A lone tryptophan sits amid a patch rich in glutamate and aspartate on the target, a hemerythrin-like domain-containing protein from Blastopirellula. The site spans helical surfaces and a short loop carrying two prolines, and the binder is a nanobody of 122 residues. Nothing here has been measured: every structure and every outcome is a computed prediction.

Target sequence: MRETNTKPDLHQALEDFENLLETPVIPGELPDWCQSATAACTVVHEMLMRKLDDHVSIYKQIEQEDPSLESHVETMRQEDETLRIESRRFLDEFARASSLAEAAEPNEGLVEKVADGVADRAIQFVIAIRKQERAVATWYVESLERDRGDKD

Starting nanobody: QVQLQESGGGLVQAGGSLRLSCAASGNTDDIKASGWYRQAPGKERELVAGISSSGIANYADSVKGRFTISRDNAKNTVYLQMNSLKPEDTAVYYCAVSPRRVTLRPSDYLYWGQGTQVTVSS

Predicted starting complex, target first:
Amino acid sequence: MRETNTKPDLHQALEDFENLLETPVIPGELPDWCQSATAACTVVHEMLMRKLDDHVSIYKQIEQEDPSLESHVETMRQEDETLRIESRRFLDEFARASSLAEAAEPNEGLVEKVADGVADRAIQFVIAIRKQERAVATWYVESLERDRGDKD
Amino acid sequence: QVQLQESGGGLVQAGGSLRLSCAASGNTDDIKASGWYRQAPGKERELVAGISSSGIANYADSVKGRFTISRDNAKNTVYLQMNSLKPEDTAVYYCAVSPRRVTLRPSDYLYWGQGTQVTVSS
Repeated sequence: MRETNTKPDLHQALEDFENLLETPVIPGELPDWCQSATAACTVVHEMLMRKLDDHVSIYKQIEQEDPSLESHVETMRQEDETLRIESRRFLDEFARASSLAEAAEPNEGLVEKVADGVADRAIQFVIAIRKQERAVATWYVESLERDRGDKD
Repeated sequence: QVQLQESGGGLVQAGGSLRLSCAASGNTDDIKASGWYRQAPGKERELVAGISSSGIANYADSVKGRFTISRDNAKNTVYLQMNSLKPEDTAVYYCAVSPRRVTLRPSDYLYWGQGTQVTVSS
């Protein structure tokens, strides 16, 4: 059994990020909201990169324990790479929203539209991460059920 | 497409309490945020409290600690519990809903209730 978890975990980072993204914004709070969302996204990014690095050895174990799962592992590897790309993109998107909010003469309508769009897409990103973690756990457990496919 | 029915306003003495209700009907699936606004005579409409579809709330500084927004998803109803009422809370209170999570302005709310009068006497 490999220990792949760290003390601050991805689950808590996702909960904190999601709660912030769903907090209604009071007039005047948008720049602070953007800064907080960027910070929360950064924590998610860091925890996600660690988790995806841990997947490398988990995928090798799955393939070694049950080679018939190779196509599922390849699908999960591809989704991991998608998540890495999206995580970096969201860091850039929140930074852009913050820059627009901090402008000397901010276009409040544009800033709000950009922030709302980024928040909506970020919620879908959180869902995708949770889905991937469930998939990895599912196929890891399936690979350990060797008794069903045992040479007996 | 969405209709909002407000209730619970009235006359109350300073220090008293009221509970406003806002029942939503129609196609409510796209609602991402709900809020209560108020408008006193001669003043601009101001956001009092907002709540997300998942129940996360935020408040204007003028009402923090005194007002509580909540929702009952089974009834598609949003409540504003107003405690420790002051004469300056006197206003028409409006319920509003938005398809956006991030809402800065009244124009971000697509559907509005008719308003309910709250009068706080000294």

Residues are numbered sequentially along each chain, with no antibody numbering scheme. In the starting model, the nanobody's CDR2 and framework residue Leu47 meet the target's stretch from Asn19 to Glu29, while CDR3 lies against the target's Trp33 and the helix bearing Glu112, Asp116 and Asp120. Each trial makes one mutation in the nanobody and compares the result with the baseline, the best design so far.

The first trial changes asparagine 58 to leucine in CDR2, and predicted binding is much weaker. Asn58 rests against the target's Thr23 and Ile26, and hydrogen bonds to Glu29 and the backbone of Pro24. Leucine is similar in size but cannot form those bonds, which may be why the variant has no reliable binding pose.

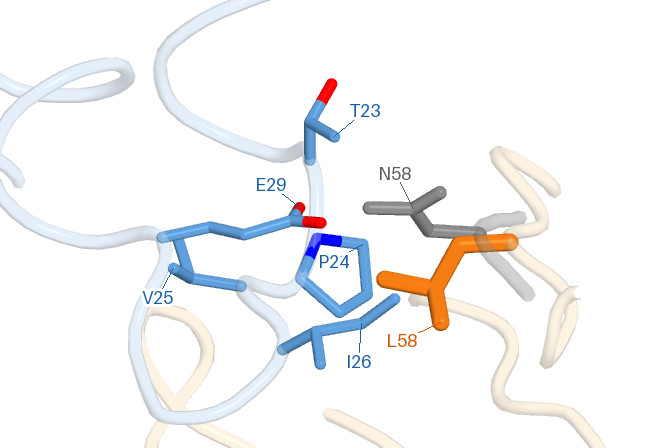
Asparagine 58 to leucine near the target's Thr23, Pro24, Ile26 and Glu29, with the old side chain gray, the new one orange and target residues blue. Throughout, dashed lines are the polar contacts of just the one model drawn; the text counts only contacts that most of the models share.

Mutating leucine 104 to glycine in CDR3 is predicted to destabilize the complex greatly. Leu104 touches the target's Val25, Leu30 and Glu112, and the variant cannot be placed with confidence. Glycine probably leaves a hydrophobic gap and loosens the loop.

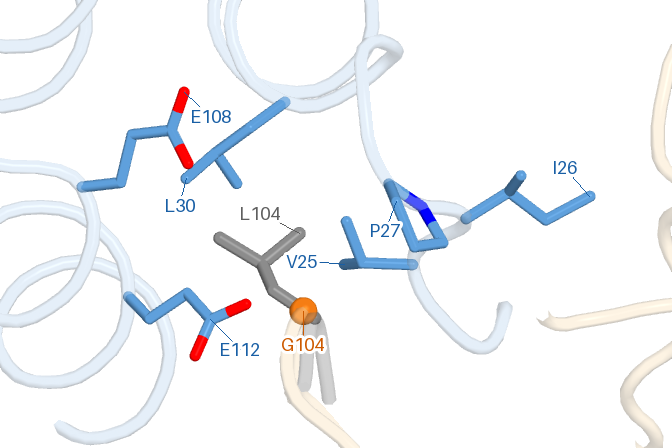
Leucine 104 to glycine, with the target's Val25, Pro27, Leu30 and Glu112.

With threonine 103 changed to aspartate, predicted binding is essentially unchanged. Thr103 only grazes the target's Val25 and Glu112. Aspartate leans on Glu112 but also brings negative charge close to it, so gain and cost may cancel. The baseline keeps threonine.

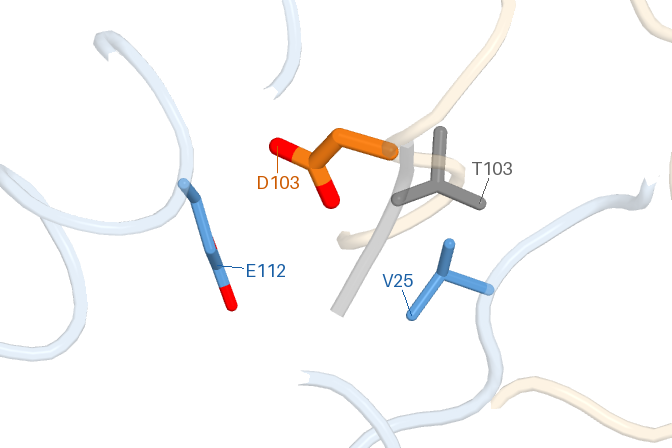
Threonine 103 to aspartate beside the target's Val25 and Glu112.

Changing serine 54 to glutamate in CDR2 is predicted to weaken binding. Ser54 hydrogen bonds to the target's Glu22, whereas the variant yields no dependable pose. Repulsion between the two glutamates is a plausible cause.

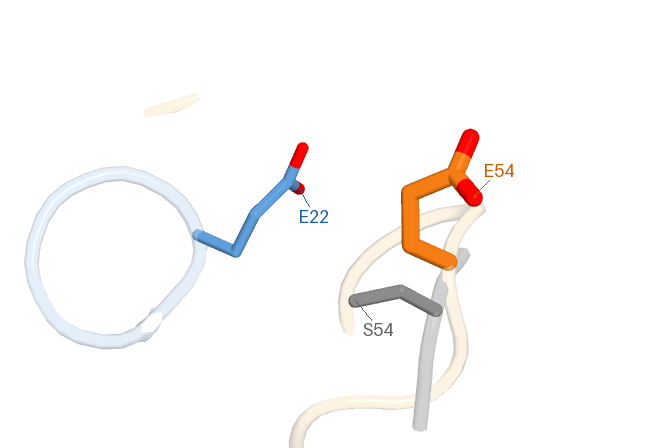
Serine 54 to glutamate next to the target's Glu22.

Next comes leucine 104 to valine, which is predicted to stabilize the complex. Valine keeps contact with the target's Val25 and Glu112, trades Leu30 for Pro27, and adds a backbone hydrogen bond to Glu112, although the nanobody's Val102 loses touch with Val25. Together with the glycine result, this suggests that the position needs some hydrophobic bulk, but that a shorter side chain lets the loop sit better. Val104 enters the baseline.

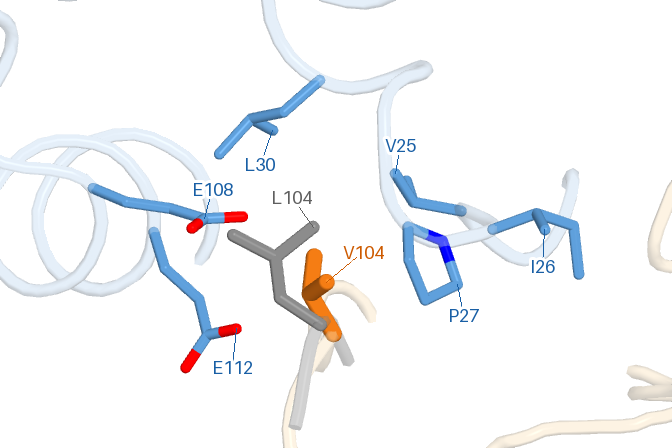
Leucine 104 to valine, with the target's Val25, Pro27, Leu30 and Glu112.

A variant changing valine 102 to isoleucine in CDR3 is expected to be a weaker binder. Val102 nestles against the target's Trp33, Ala115 and Asp116, and its backbone hydrogen bonds to Asp116. Isoleucine retains all this and also reaches Glu112. The contacts do not explain the loss, though the extra carbon may crowd a snug space.

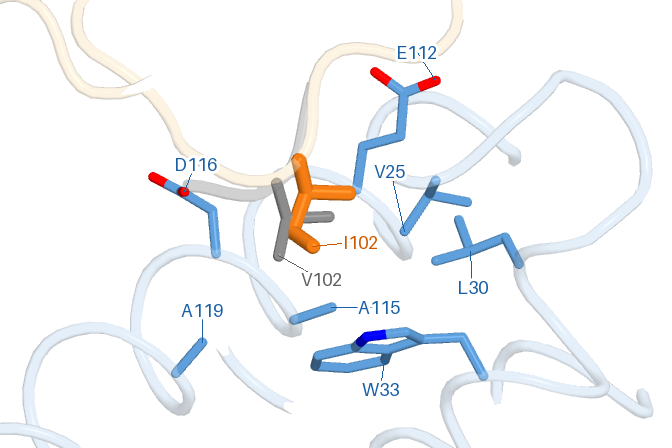
Valine 102 to isoleucine among the target's Trp33, Glu112, Ala115 and Asp116.

Changing valine 102 to leucine gives a design that ranks far lower. No trustworthy pose emerges to replace valine's fit against the target's Trp33, Ala115 and Asp116. Leucine is hydrophobic too, but it branches farther from the backbone, so shape seems to matter here.

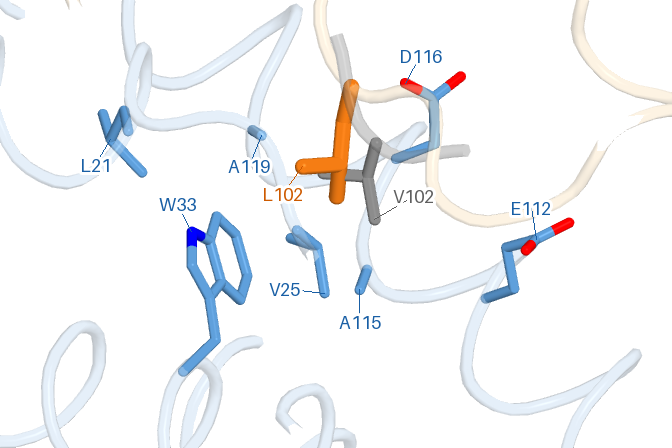
Valine 102 to leucine, overlaid on the baseline pose near the target's Trp33, Ala115 and Asp116.

Replacing aspartate 108 with serine in CDR3 is predicted to strengthen binding. The nanobody's Asp108 holds a negative charge close to the target's Glu112. Serine hydrogen bonds to that glutamate instead, and the nanobody's Arg105 gains contact with the target's Glu108. Exchanging a repulsion for a hydrogen bond is the likely benefit, and Ser108 is carried forward.

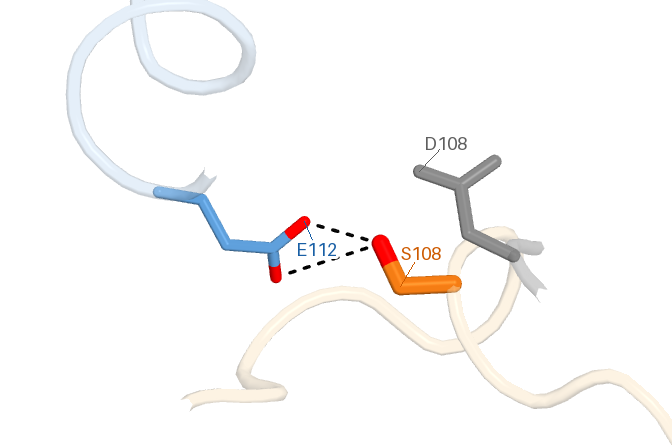
Aspartate 108 to serine beside the target's Glu112.

When valine 102 is mutated to tyrosine, predicted binding is far weaker. The variant's placement is uncertain, so its contacts cannot be read. The ring is probably too large for the space valine occupies by the target's Trp33 and Ala115.

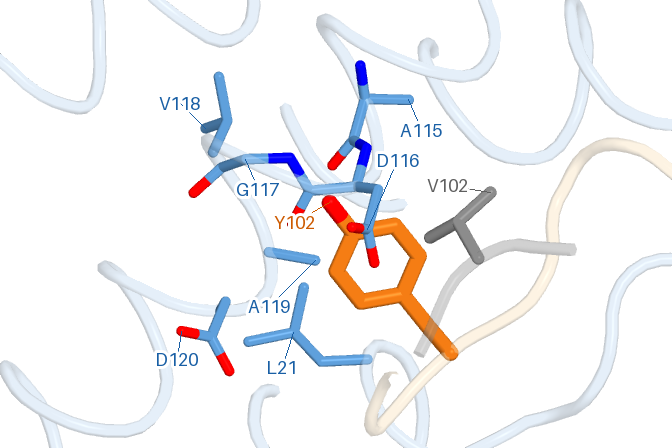
Valine 102 to tyrosine, overlaid on the baseline pose near the target's Leu21, Ala115, Asp116 and Ala119.

Mutating isoleucine 51 to glutamine in CDR2 is predicted to weaken binding sharply. Both residues merely brush the target's Pro24, so the interface offers no explanation. Isoleucine here commonly tucks into a nanobody's own core, and a polar replacement may unsettle CDR2.

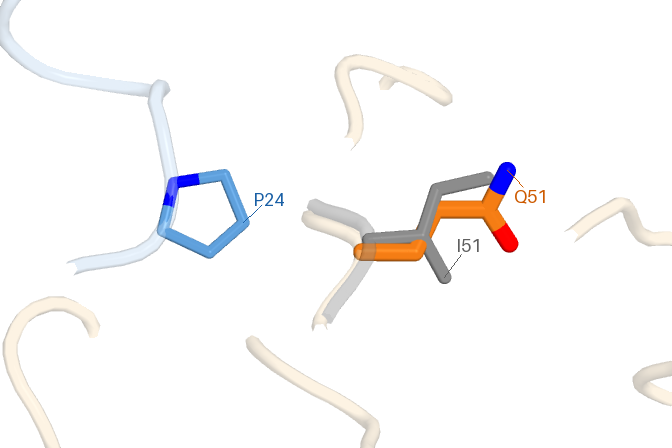
Isoleucine 51 to glutamine near the target's Pro24.

The mutation of valine 102 to phenylalanine ranks far lower. The ring keeps valine's neighbors on the target and adds Val25 and Ala119, but the backbone hydrogen bond to Asp116 disappears. The nanobody's Arg101 also loses a salt bridge with Glu22, Val104 parts from Val25, and Arg105 parts from the target's Glu108. The bulky residue appears to make its new contacts by displacing the rest of CDR3.

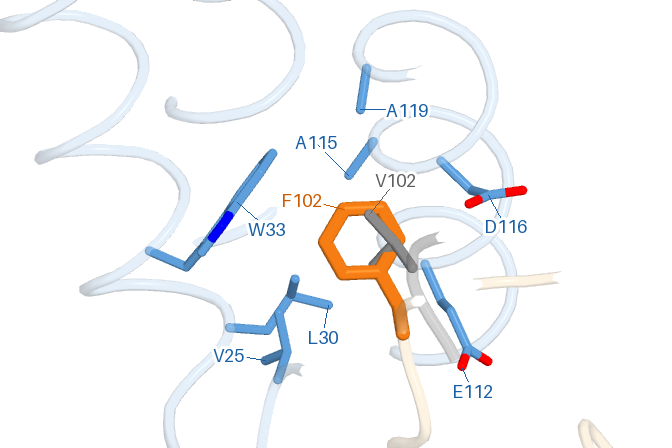
Valine 102 to phenylalanine among the target's Val25, Trp33, Ala115, Asp116 and Ala119.

Changing asparagine 58 to aspartate is predicted to destabilize the complex severely, and no reliable pose is found. Aspartate has nearly the same shape but lacks the amide that donates hydrogen bonds to the target's Pro24 backbone and Glu29. Its negative charge would also face that glutamate.

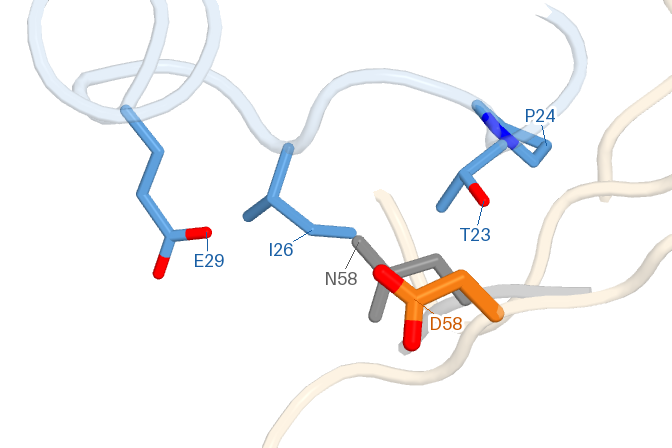
Asparagine 58 to aspartate, with the target's Thr23, Pro24, Ile26 and Glu29.

A design changing asparagine 58 to tyrosine is expected to be a much weaker binder. Its position on the target is uncertain. Tyrosine can donate a hydrogen bond, but only from the tip of a large ring, probably too far out to mimic asparagine at the target's Pro24. The three replacements suggest a need for both small size and a donor.

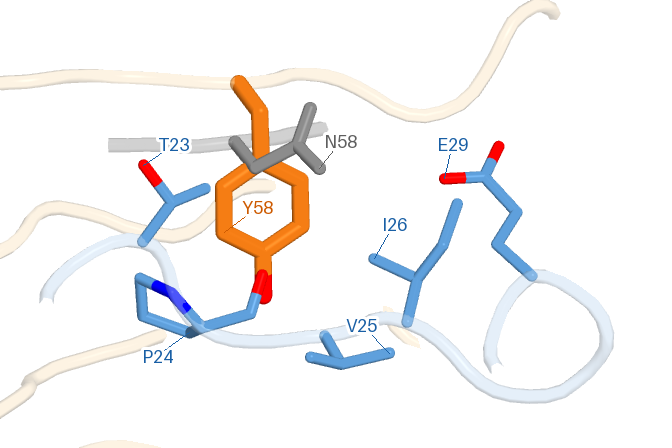
Asparagine 58 to tyrosine, with the target's Thr23, Pro24, Ile26 and Glu29.

In CDR1, mutating alanine 33 to valine makes predicted binding stronger. The nanobody's Ala33 has no consistent contact with the target, while valine reaches the ring of Pro24. The nanobody's Lys32 loses its salt bridge with Asp120, but the new hydrophobic contact seems to outweigh that. Val33 joins the baseline.

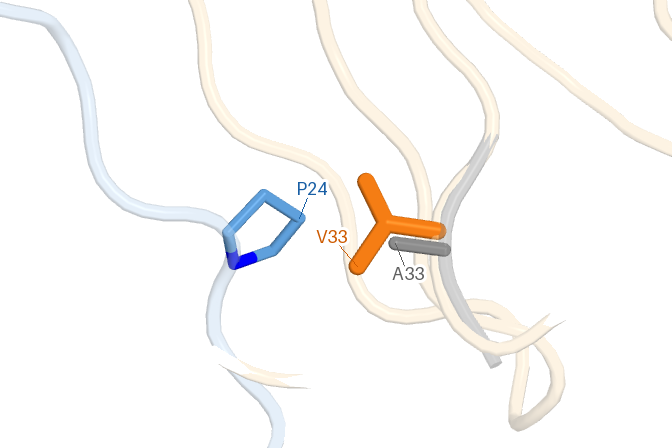
Alanine 33 to valine beside the target's Pro24.

Changing serine 54 to lysine leaves the design ranked about level with the baseline. By now Ser54 makes only glancing contact with the target's Glu22. Lysine lies along Glu22 and forms a salt bridge with Glu18, but the cost of restraining and partly dehydrating a long charged side chain may offset the gain. Serine stays.

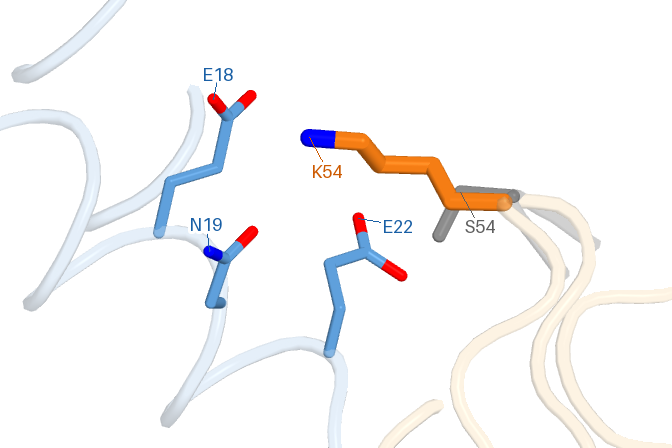
Serine 54 to lysine near the target's Glu18, Asn19 and Glu22.

Valine 102 to phenylalanine, tried on the baseline that includes Val33, is again predicted to weaken binding greatly. The ring adds contacts with the target's Val25, Leu30, Glu112 and Ala119, and the nanobody's Ser54 gains a hydrogen bond to Glu22. However, the backbone bond to Asp116 is lost, as are those from the nanobody's Val104 and Arg105 to Glu112, and Ser52 lets go of the Glu22 backbone. Broader contact apparently cannot make up for a poorly seated loop.

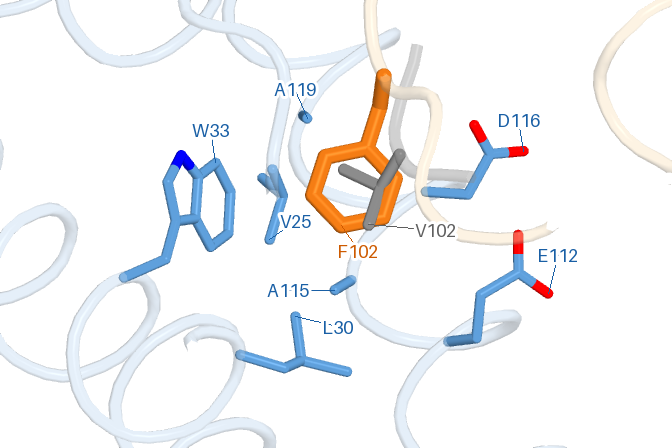
Valine 102 to phenylalanine, with the target's Val25, Leu30, Trp33, Glu112, Ala115, Asp116 and Ala119.

With valine 102 changed to asparagine, predicted binding is much weaker. Asparagine still touches the target's Trp33, Ala115 and Asp116, but the backbone hydrogen bond is gone. The nanobody's Ser52 and Ile56 lose contacts with Glu22, though Ser54 gains one, and Arg105 leaves the target's Glu108. A polar amide probably suits this greasy spot poorly, so modest size alone is not enough.

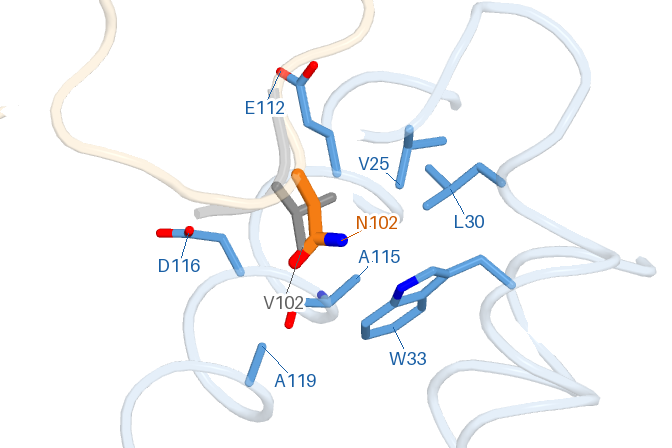
Valine 102 to asparagine among the target's Trp33, Ala115 and Asp116.

The best design overall combines leucine 104 to valine, aspartate 108 to serine and alanine 33 to valine. It ranks far higher than the starting nanobody, and its interface is predicted with confidence.

Final nanobody: QVQLQESGGGLVQAGGSLRLSCAASGNTDDIKVSGWYRQAPGKERELVAGISSSGIANYADSVKGRFTISRDNAKNTVYLQMNSLKPEDTAVYYCAVSPRRVTVRPSSYLYWGQGTQVTVSS

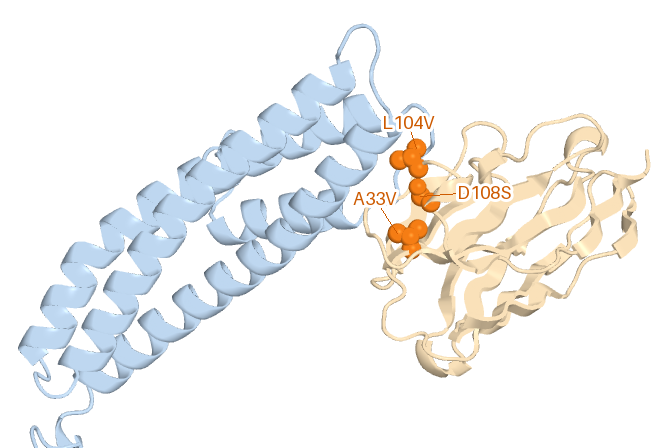
The whole final complex, with the target pale blue, the nanobody pale orange and the side chains that differ from the start as orange spheres.

Against this target, the predictions favor compact, closely fitted side chains. In the nanobody, position 102 prefers valine against the target's Trp33 and Ala115, with its backbone bonded to Asp116. Position 58 prefers asparagine, whose bond to the target's Pro24 backbone persists in the final model even though the one to Glu29 does not. Valines at nanobody positions 33 and 104 suit the target's hydrophobic loop from Pro24 to Pro27, and isoleucine is best kept at 51.

The acidic residues are best met with hydrogen bond donors and positive charge. The nanobody's Ser108 and Arg105 engage the target's Glu112, and Arg101 pairs with Glu22 and Asp120, although neither arginine is tested by mutation. The predictions argue against acidic side chains at nanobody positions 54, 58 and 108, glycine at 104, and anything larger or more polar than valine at 102. They give little reward for extra contacts that cost CDR3 its backbone hydrogen bonds.